Mutations in a minibinder against a Paracoccus twin-arginine translocation signal domain-containing protein

The target is a twin-arginine translocation signal domain-containing protein from Paracoccus, with the sequence: MKRRDLMRLAPAALVAGAAPPAGAVGVEETPVMKLFREWQPLHQFVCTSASAGMPDEEWNPLHDRVWDIADRIFATPAQTAQDFIAKVICHTVWGEHGLPDEGQNPSLWAEARALIGGAA

The starting minibinder has the sequence: SESRELAERVKEQLLEIVRRHGDEVLEHPEDAEAIFERAKDEMERLLAANADRLPSPILVQLAVYFTTMFERYVVNRRAAQ

Folding the sequences together gives this model.
């Protein structure tokens, strides 16, 4: 049994090649993922030391935009498990904050239930 | 809405926490980590006091806002020295 030998010889690009090739299947990203692609780099600039020297007058509108995109992510129904993962990343800021429980955010977990349970 | 108005009031209170502890960091930079931990404790208590009226996504965004504004406050004032 040498299946893991192929994994050890395979370059990281081959394992990463199992990731969704956005153009390969001809399917556009979901609304959640489109918002997440905008959110991630903007949040990383605005909400870290990368923007610390920026004057408040320039910074405030960018922060408002980060906030607005996050609100749209939270309000946009997840269509896929990837969408739900992106919402969890935004809810927790990559795990810096705890994941809300059902009492704190019932709609998030109702959404998870719909995705994993299907039609029910 | 009531939640949006409450969130704005909480942001103003968070900025006061930032100002007080940020000034302390500027005066005592060797204690910055301990000062920041105390500031985070105040922020967490403020958010907990409002948790029944604010959705969890807003609470997370307020916490991110606090951390970001704390760093900006200290950096911008240190650069002005």
């Amino acid at each position: 049994m040498k299946r893991r030998d192929l994994m050890r010889l395979a370059p990281a690009a081959l394992v990463a090649g199992a990731a969704p090739p956005a153009g390969a299947v001809g399917v556009e990203e979901t609304p959640v993922m489109k918002l997440f692609r905008e959110w991630q780099p903007l949040h990383q600039f605005v909400c870290t030391s990368a923007s610390a020297g920026m004057p408040d007058e320039e910074w405030n509108p960018l922060h408002d935009r980060v906030w607005d995109i996050a609100d749209r992510i939270f309000a946009t129904p997840a269509q896929t498990a990837q969408d739900f993962i992106a919402k969890v990343i935004c809810h927790t800021v990559w795990g810096e904050h705890g994941l809300p429980d059902e009492g704190q955010n019932p709609s998030l977990w109702a959404e998870a239930r719909a995705l994993i349970g299907g039609a029910a | 809405s009531e939640s949006r108005e409450l969130a704005e009031r909480v942001k103003e209170q968070l900025l006061e926490i930032v100002r007080r502890h940020g000034d302390e960091v500027l005066e005592h930079p060797e204690d910055a980590e301990a000062i920041f931990e105390r500031a985070k404790d105040e922020m967490e208590r403020l958010l907990a006091a409002n948790a029944d009226r604010l959705p969890s996504p807003i609470l997370v965004q307020l916490a991110v806002y606090f951390t970001t504004m704390f760093e900006r406050y200290v950096v911008n004032r240190r650069a002005a020295q």

All structures here are computer models, and all effects on binding are predicted from them rather than measured.

Round 1 pairs Q61I with N76W, both in the binder's third helix, and the variant ranks far lower than the starting design. Binder Gln61 originally lies against target Trp67 and Phe74 and hydrogen-bonds to target Asp71, while binder Asn76 only grazes the target from Ala52 to Asp56. The variant cannot be placed reliably on the target. Isoleucine cannot make the side-chain hydrogen bond, and tryptophan adds considerable bulk, but this round does not separate the two effects.

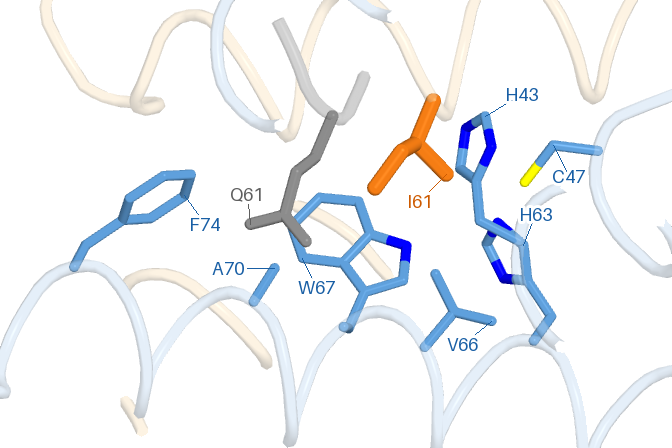
Binder mutation Q61I near target Trp67, Ala70 and Phe74, with the old side chain gray, the new one orange and target residues blue. These views use one predicted model apiece and draw its polar contacts as dashes; the discussion ignores those that don't recur across predictions.

Round 2 makes K11G in the first helix, and computed binding goes down sharply. Binder Lys11 rests against target Trp67 in the starting design, and with glycine no dependable complex emerges. The long hydrocarbon stretch of lysine can cover an indole ring, whereas glycine has no side chain and tends to destabilize helices. Either loss could contribute.

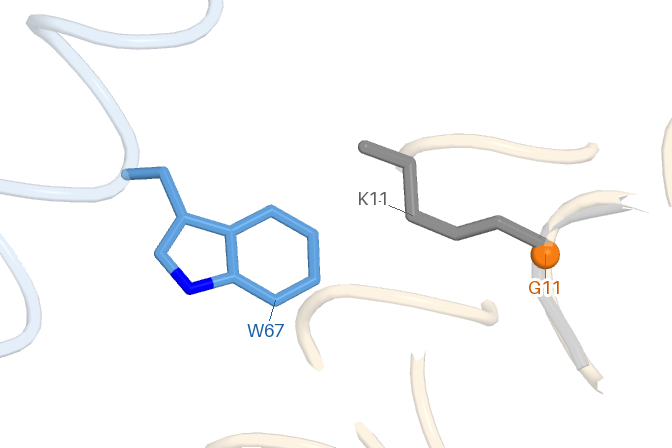
Binder mutation K11G beside target Trp67, with the variant superimposed on the earlier pose.

In round 3, Q61F is expected to reduce affinity greatly. The binding mode becomes uncertain, this time with position 61 changed alone. Phenylalanine might seem a natural partner for target Trp67 and Phe74, but like isoleucine it offers no side-chain hydrogen bond to target Asp71. The site therefore appears to need the polar amide of glutamine as well as its packing.

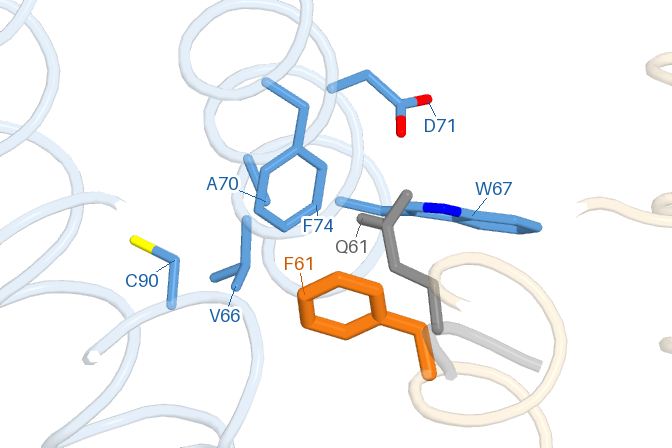
Binder mutation Q61F among target Trp67, Asp71 and Phe74.

Round 4 introduces Y65L in the third helix, and the modelled interaction gets much weaker. Binder Tyr65 sits against target His63, whereas the leucine variant has no well-defined placement. Leucine is hydrophobic and favors helices, but it probably cannot reproduce the reach and flat face of an aromatic ring. The starting design remains the incumbent.

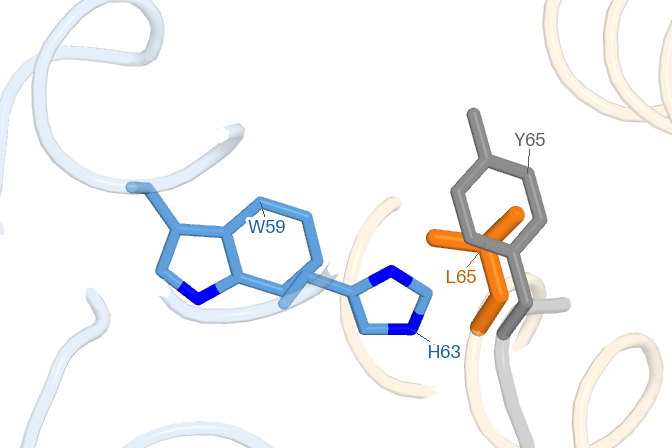
Binder mutation Y65L next to target Trp59 and His63.

Round 5 combines T68A and N76Q in the third helix, and the pair is expected to enhance affinity. Binder Thr68 touches target Cys47 and Trp59, and the smaller alanine keeps only the tryptophan contact. Where Asn76 hardly reaches the target, binder Gln76 hydrogen-bonds to the backbone of target Ala52 and Met54, plausibly because its extra methylene brings the amide within range of that loop.

Binder Gln61, Glu71 and Arg72 also gain hydrogen bonds to the backbone of target Trp67, Ser49 and Ala52, respectively, while binder Pro57 loses contact with target His91. Neither mutation can be credited alone, and both pass into the new incumbent.

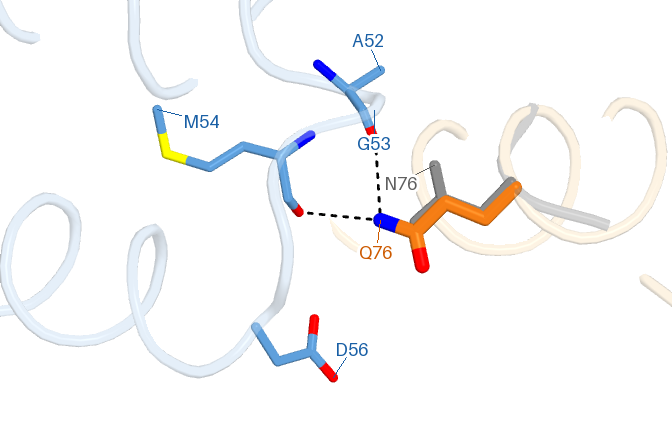
Binder mutation N76Q beside target Ala52, Gly53 and Met54, with the old binder superimposed on the new pose.

With Q76Y in round 6, the design ranks far lower than the incumbent. The hydrogen bonds from binder Gln76 to target Ala52 and Met54 give way to a complex too uncertain to interpret. Tyrosine can also donate a hydrogen bond, but its hydroxyl sits at the end of a large, rigid ring, which likely fits this stretch of backbone less well than a flexible amide.

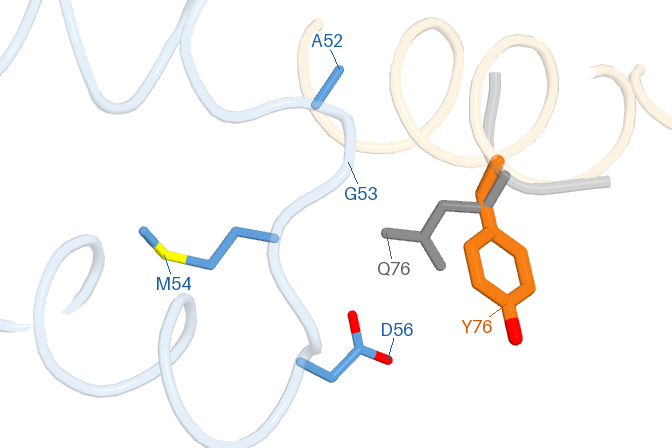
Binder mutation Q76Y near target Ala52, Gly53 and Met54, with the variant overlaid on the earlier pose.

Round 7 makes R72M together with Q76S, and computed binding drops steeply. In the incumbent, binder Arg72 hydrogen-bonds to the backbone of target Ser51, Ala52 and Met54, lies against target Ala52 and Trp59, and forms a salt bridge with target Asp56. The variant yields no trustworthy arrangement. Methionine lacks arginine's charge and donor groups, and serine is probably too short to replace binder Gln76. Both mutations face the same target loop, so their shares of the loss are unclear here.

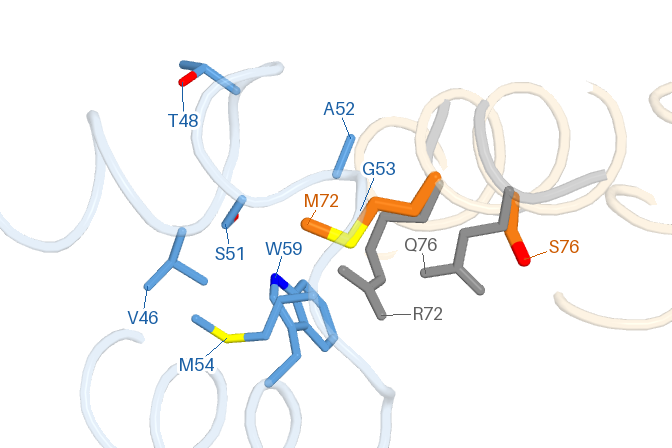
Binder mutations R72M and Q76S near target Ser51, Ala52, Met54 and Trp59, with the variant overlaid on the earlier pose.

Round 8 places S56Y at the start of the third helix and leaves computed binding essentially unchanged. Binder Ser56 touches target Gln104. Tyrosine keeps that contact, reaches target Pro100 and hydrogen-bonds to the backbone of target Gly98. The binder also shifts: its Pro57 regains target His91, its Val60 moves from target His91 to His97, and its Gln61 loses the backbone bond to target Trp67. The gains and losses seem to cancel, and the incumbent keeps serine.

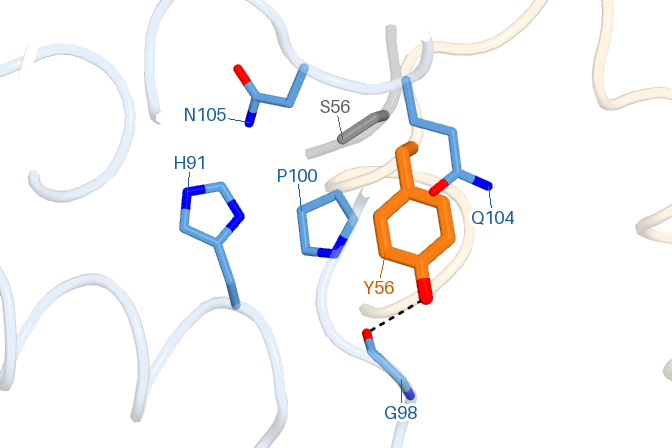
Binder mutation S56Y among target Gly98, Pro100 and Gln104.

In round 9, E44L in the second helix is expected to hurt binding severely. Neither glutamate nor leucine at this position makes a persistent contact with the target. Elsewhere, binder Ser56 loses target Gln104, and binder Gln61 loses both its packing against target Phe74 and its bond to the backbone of target Trp67. An indirect effect through the binder's fold is possible, but the contacts do not explain so large a decline.

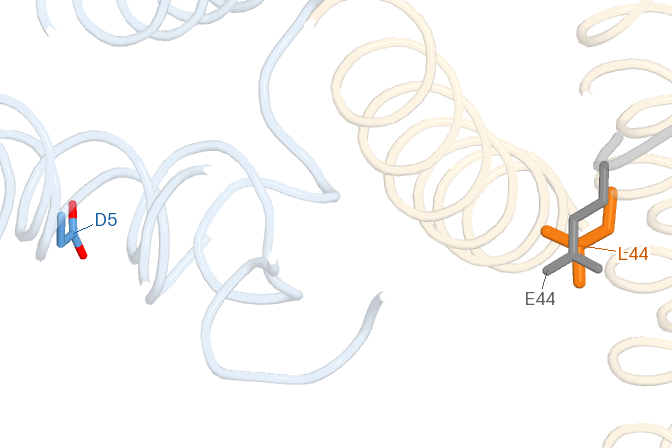
Binder mutation E44L, shown with target Asp5.

Round 10 introduces M69Q in the third helix, and the modelled interaction gets stronger. Both methionine and glutamine lie against target Trp59. Binder Pro57 picks up target His91 and binder Gln76 picks up target Gly53. Meanwhile, binder Ser56 and Val60 lose their contacts with target Gln104 and His91, respectively, and binder Gln61 loses its backbone bond to target Trp67. Glutamine keeps a similar reach while adding polarity, which may suit the surroundings of the tryptophan, although the contacts give no clear cause. M69Q joins the incumbent.

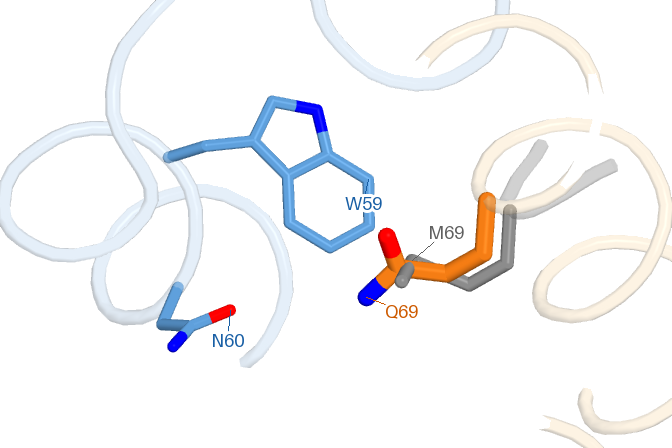
Binder mutation M69Q beside target Trp59 and Asn60.

Round 11 makes P57H near the start of the third helix, and computed binding goes up. Binder Pro57 rests on target Phe74 and His91. Histidine retains the Phe74 contact and hydrogen-bonds to target Asp71, which proline cannot do. Binder Ser56 also gains hydrogen bonds to target His91 and Asn105, and binder Ala7 now meets target Trp67. An imidazole ring seems well matched to a patch where an aromatic residue adjoins a carboxylate, since it can pack and donate a hydrogen bond at once. This variant becomes the incumbent.

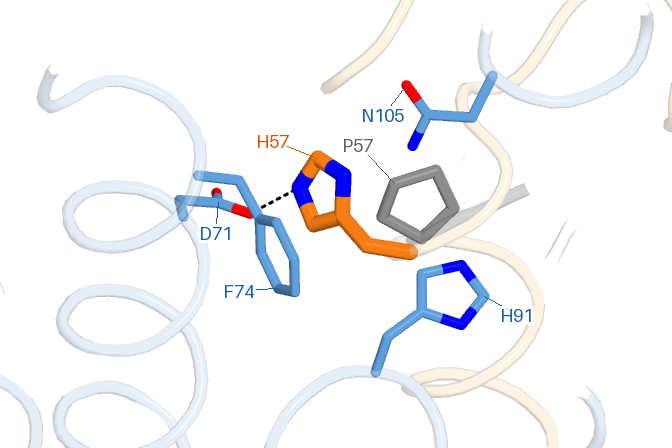
Binder mutation P57H among target Asp71, Phe74, His91 and Asn105.

Round 12 tests R72M alone, and the variant ranks far lower. No reliable binding mode remains, even though binder Gln76 is intact, so this mutation is sufficient for a loss like that of round 7. Methionine could in principle still lean on target Trp59. The likely deficit is therefore arginine's polar end, with its salt bridge to target Asp56 and its hydrogen bonds to the backbone of target Ser51 and Met54.

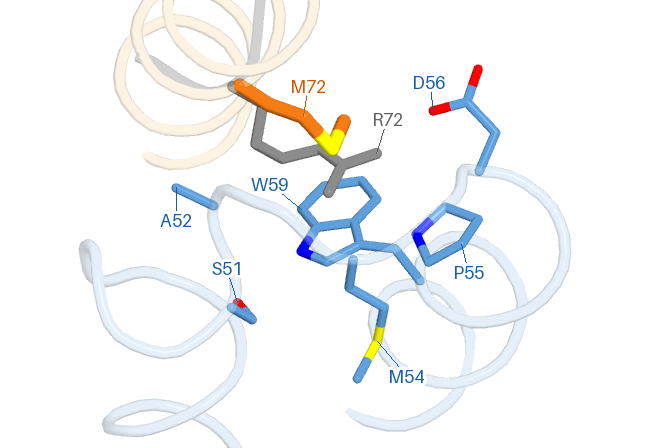
Binder mutation R72M near target Ser51, Met54, Asp56 and Trp59, with the variant superimposed on the earlier pose.

In round 13, R4Y and Y65I together are expected to reduce affinity by a wide margin. Binder Arg4, in the first helix, forms a salt bridge with target Asp71 in the incumbent, and binder Tyr65 contacts target Trp59 and His63. The variant's position on the target is unresolved. The result agrees with round 4, where another aliphatic residue replaces Tyr65, but removing the positive charge at position 4 may also matter.

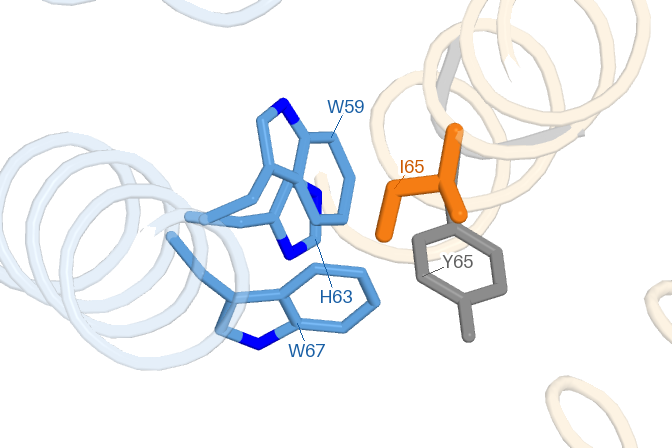
Binder mutation Y65I near target Trp59, His63 and Trp67, with the variant overlaid on the earlier pose.

Round 14 makes R72K, and the modelled interaction gets weaker, though less drastically than with methionine. Lysine preserves the salt bridge to target Asp56, the packing against target Ala52 and Trp59, and the bond to the backbone of target Met54. The bond to target Ser51 disappears, while binder Ala68 gains a contact with target Trp59. Positive charge appears to do part of the job, but arginine's broad guanidinium group probably spans the loop better than a single amine. The incumbent keeps Arg72.

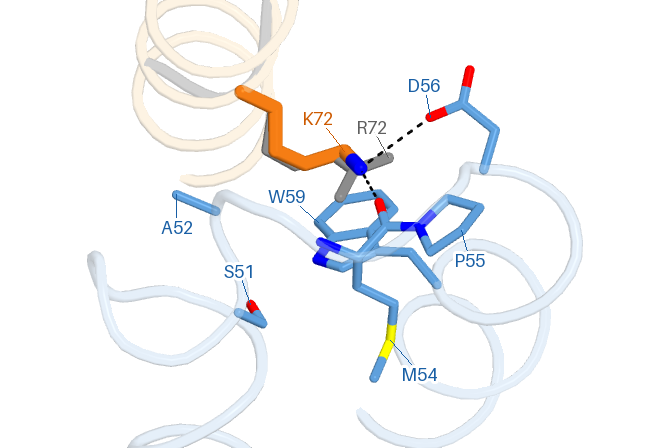
Binder mutation R72K beside target Ser51, Met54, Asp56 and Trp59.

With Q69I in round 15, computed binding falls a long way. Binder Gln69 lies against target Trp59, whereas isoleucine has no lasting target contact and the binder adopts a different pose. Methionine and glutamine both reach the tryptophan with long, flexible side chains, so the shorter, beta-branched isoleucine may have an unsuitable shape for the site.

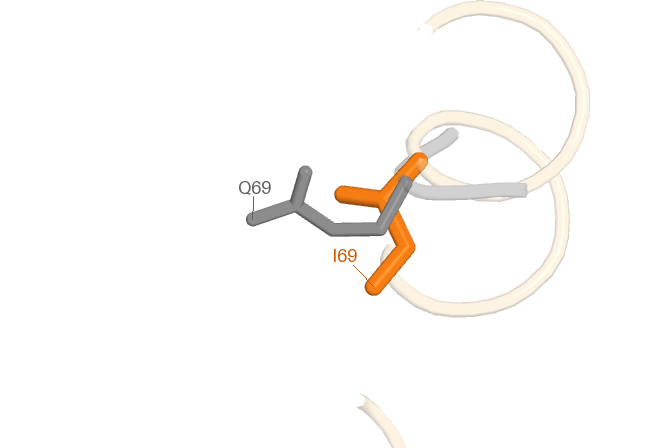
Binder mutation Q69I, with the old binder superimposed on the new pose and no target residue near enough to draw.

Round 16 introduces S56E, which is expected to hurt binding. In the incumbent, binder Ser56 hydrogen-bonds to target His91 and Asn105 and touches target Gln104. Glutamate exchanges these for packing against target Pro100. Binder Val64 and Ala68 gain contacts with target Val93 and Trp59, respectively, while binder Val60 loses target His91 and binder Glu71 loses target Ala52. The missing hydrogen bonds are a plausible cause, since tyrosine, tolerated here in an earlier background, makes one of its own.

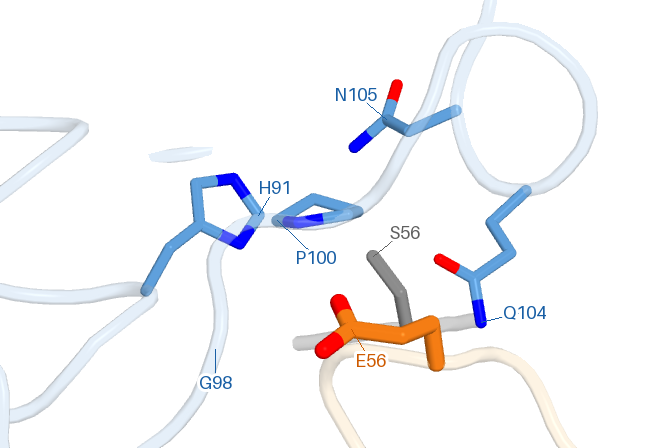
Binder mutation S56E among target His91, Pro100, Gln104 and Asn105.

Round 17 combines E71H and R72I, and the design ranks far lower than the incumbent. Binder Glu71 normally lies along target Ser49 and Ala52, beside the hydrogen bonds and salt bridge of binder Arg72. With both replaced, the complex cannot be modelled with confidence. Isoleucine lacks the same polar groups as methionine, which could account for the result, and the effect of the histidine remains unknown.

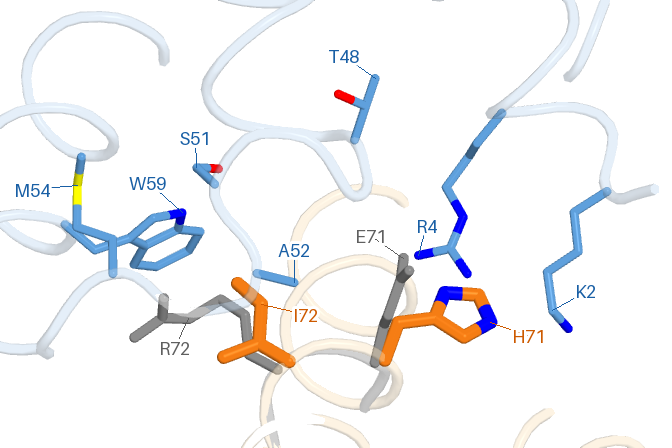
Binder mutations E71H and R72I near target Ser51, Ala52, Met54 and Trp59, with the variant overlaid on the earlier pose.

The best design overall is the incumbent from round 11, which carries P57H, T68A, M69Q and N76Q. It ranks far higher than the starting design, and its interface is predicted with confidence. Its sequence is: SESRELAERVKEQLLEIVRRHGDEVLEHPEDAEAIFERAKDEMERLLAANADRLPSHILVQLAVYFTAQFERYVVQRRAAQ

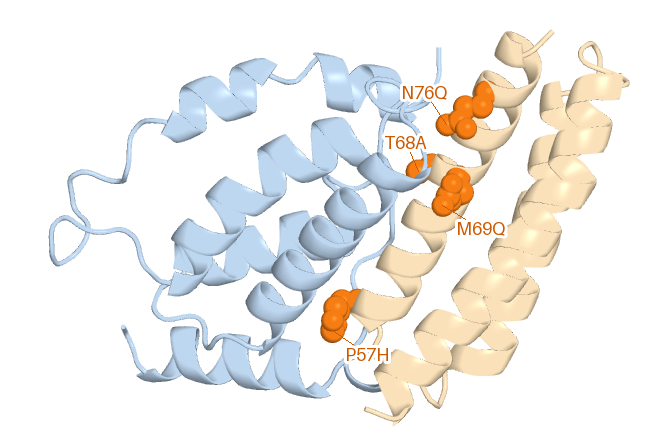
The whole final complex, with the target pale blue, the binder pale orange and the side chains that differ from the start as orange spheres.

Against this target, the predictions favor a binder whose third helix packs along the aromatic surface and makes polar contacts at both ends. Near the start of that helix, they favor a hydrogen-bonding residue such as serine at binder position 56, with histidine at 57 and glutamine at 61 to engage target Asp71. From the first helix, binder Arg4 pairs with the same aspartate and binder Lys11 covers target Trp67. In the middle, the preference is for an aromatic ring at binder position 65 and a long, flexible side chain at 69, best glutamine, against target His63 and Trp59. At the far end, binder Arg72 links target Asp56 with the backbone of the neighboring loop, and binder Gln76, favored in combination with Ala68, bonds to that loop as well.

The predictions disfavor hydrophobic replacements for binder Gln61 and Arg72, aliphatic residues at 65, isoleucine at 69, bulky aromatics at 76, glycine at 11 and, away from the interface, leucine at 44. Lysine at 72 and glutamate at 56 carry smaller but clear costs. Overall, the side chains expected to serve best combine packing with a polar group that can reach the target's carboxylates or loop backbone.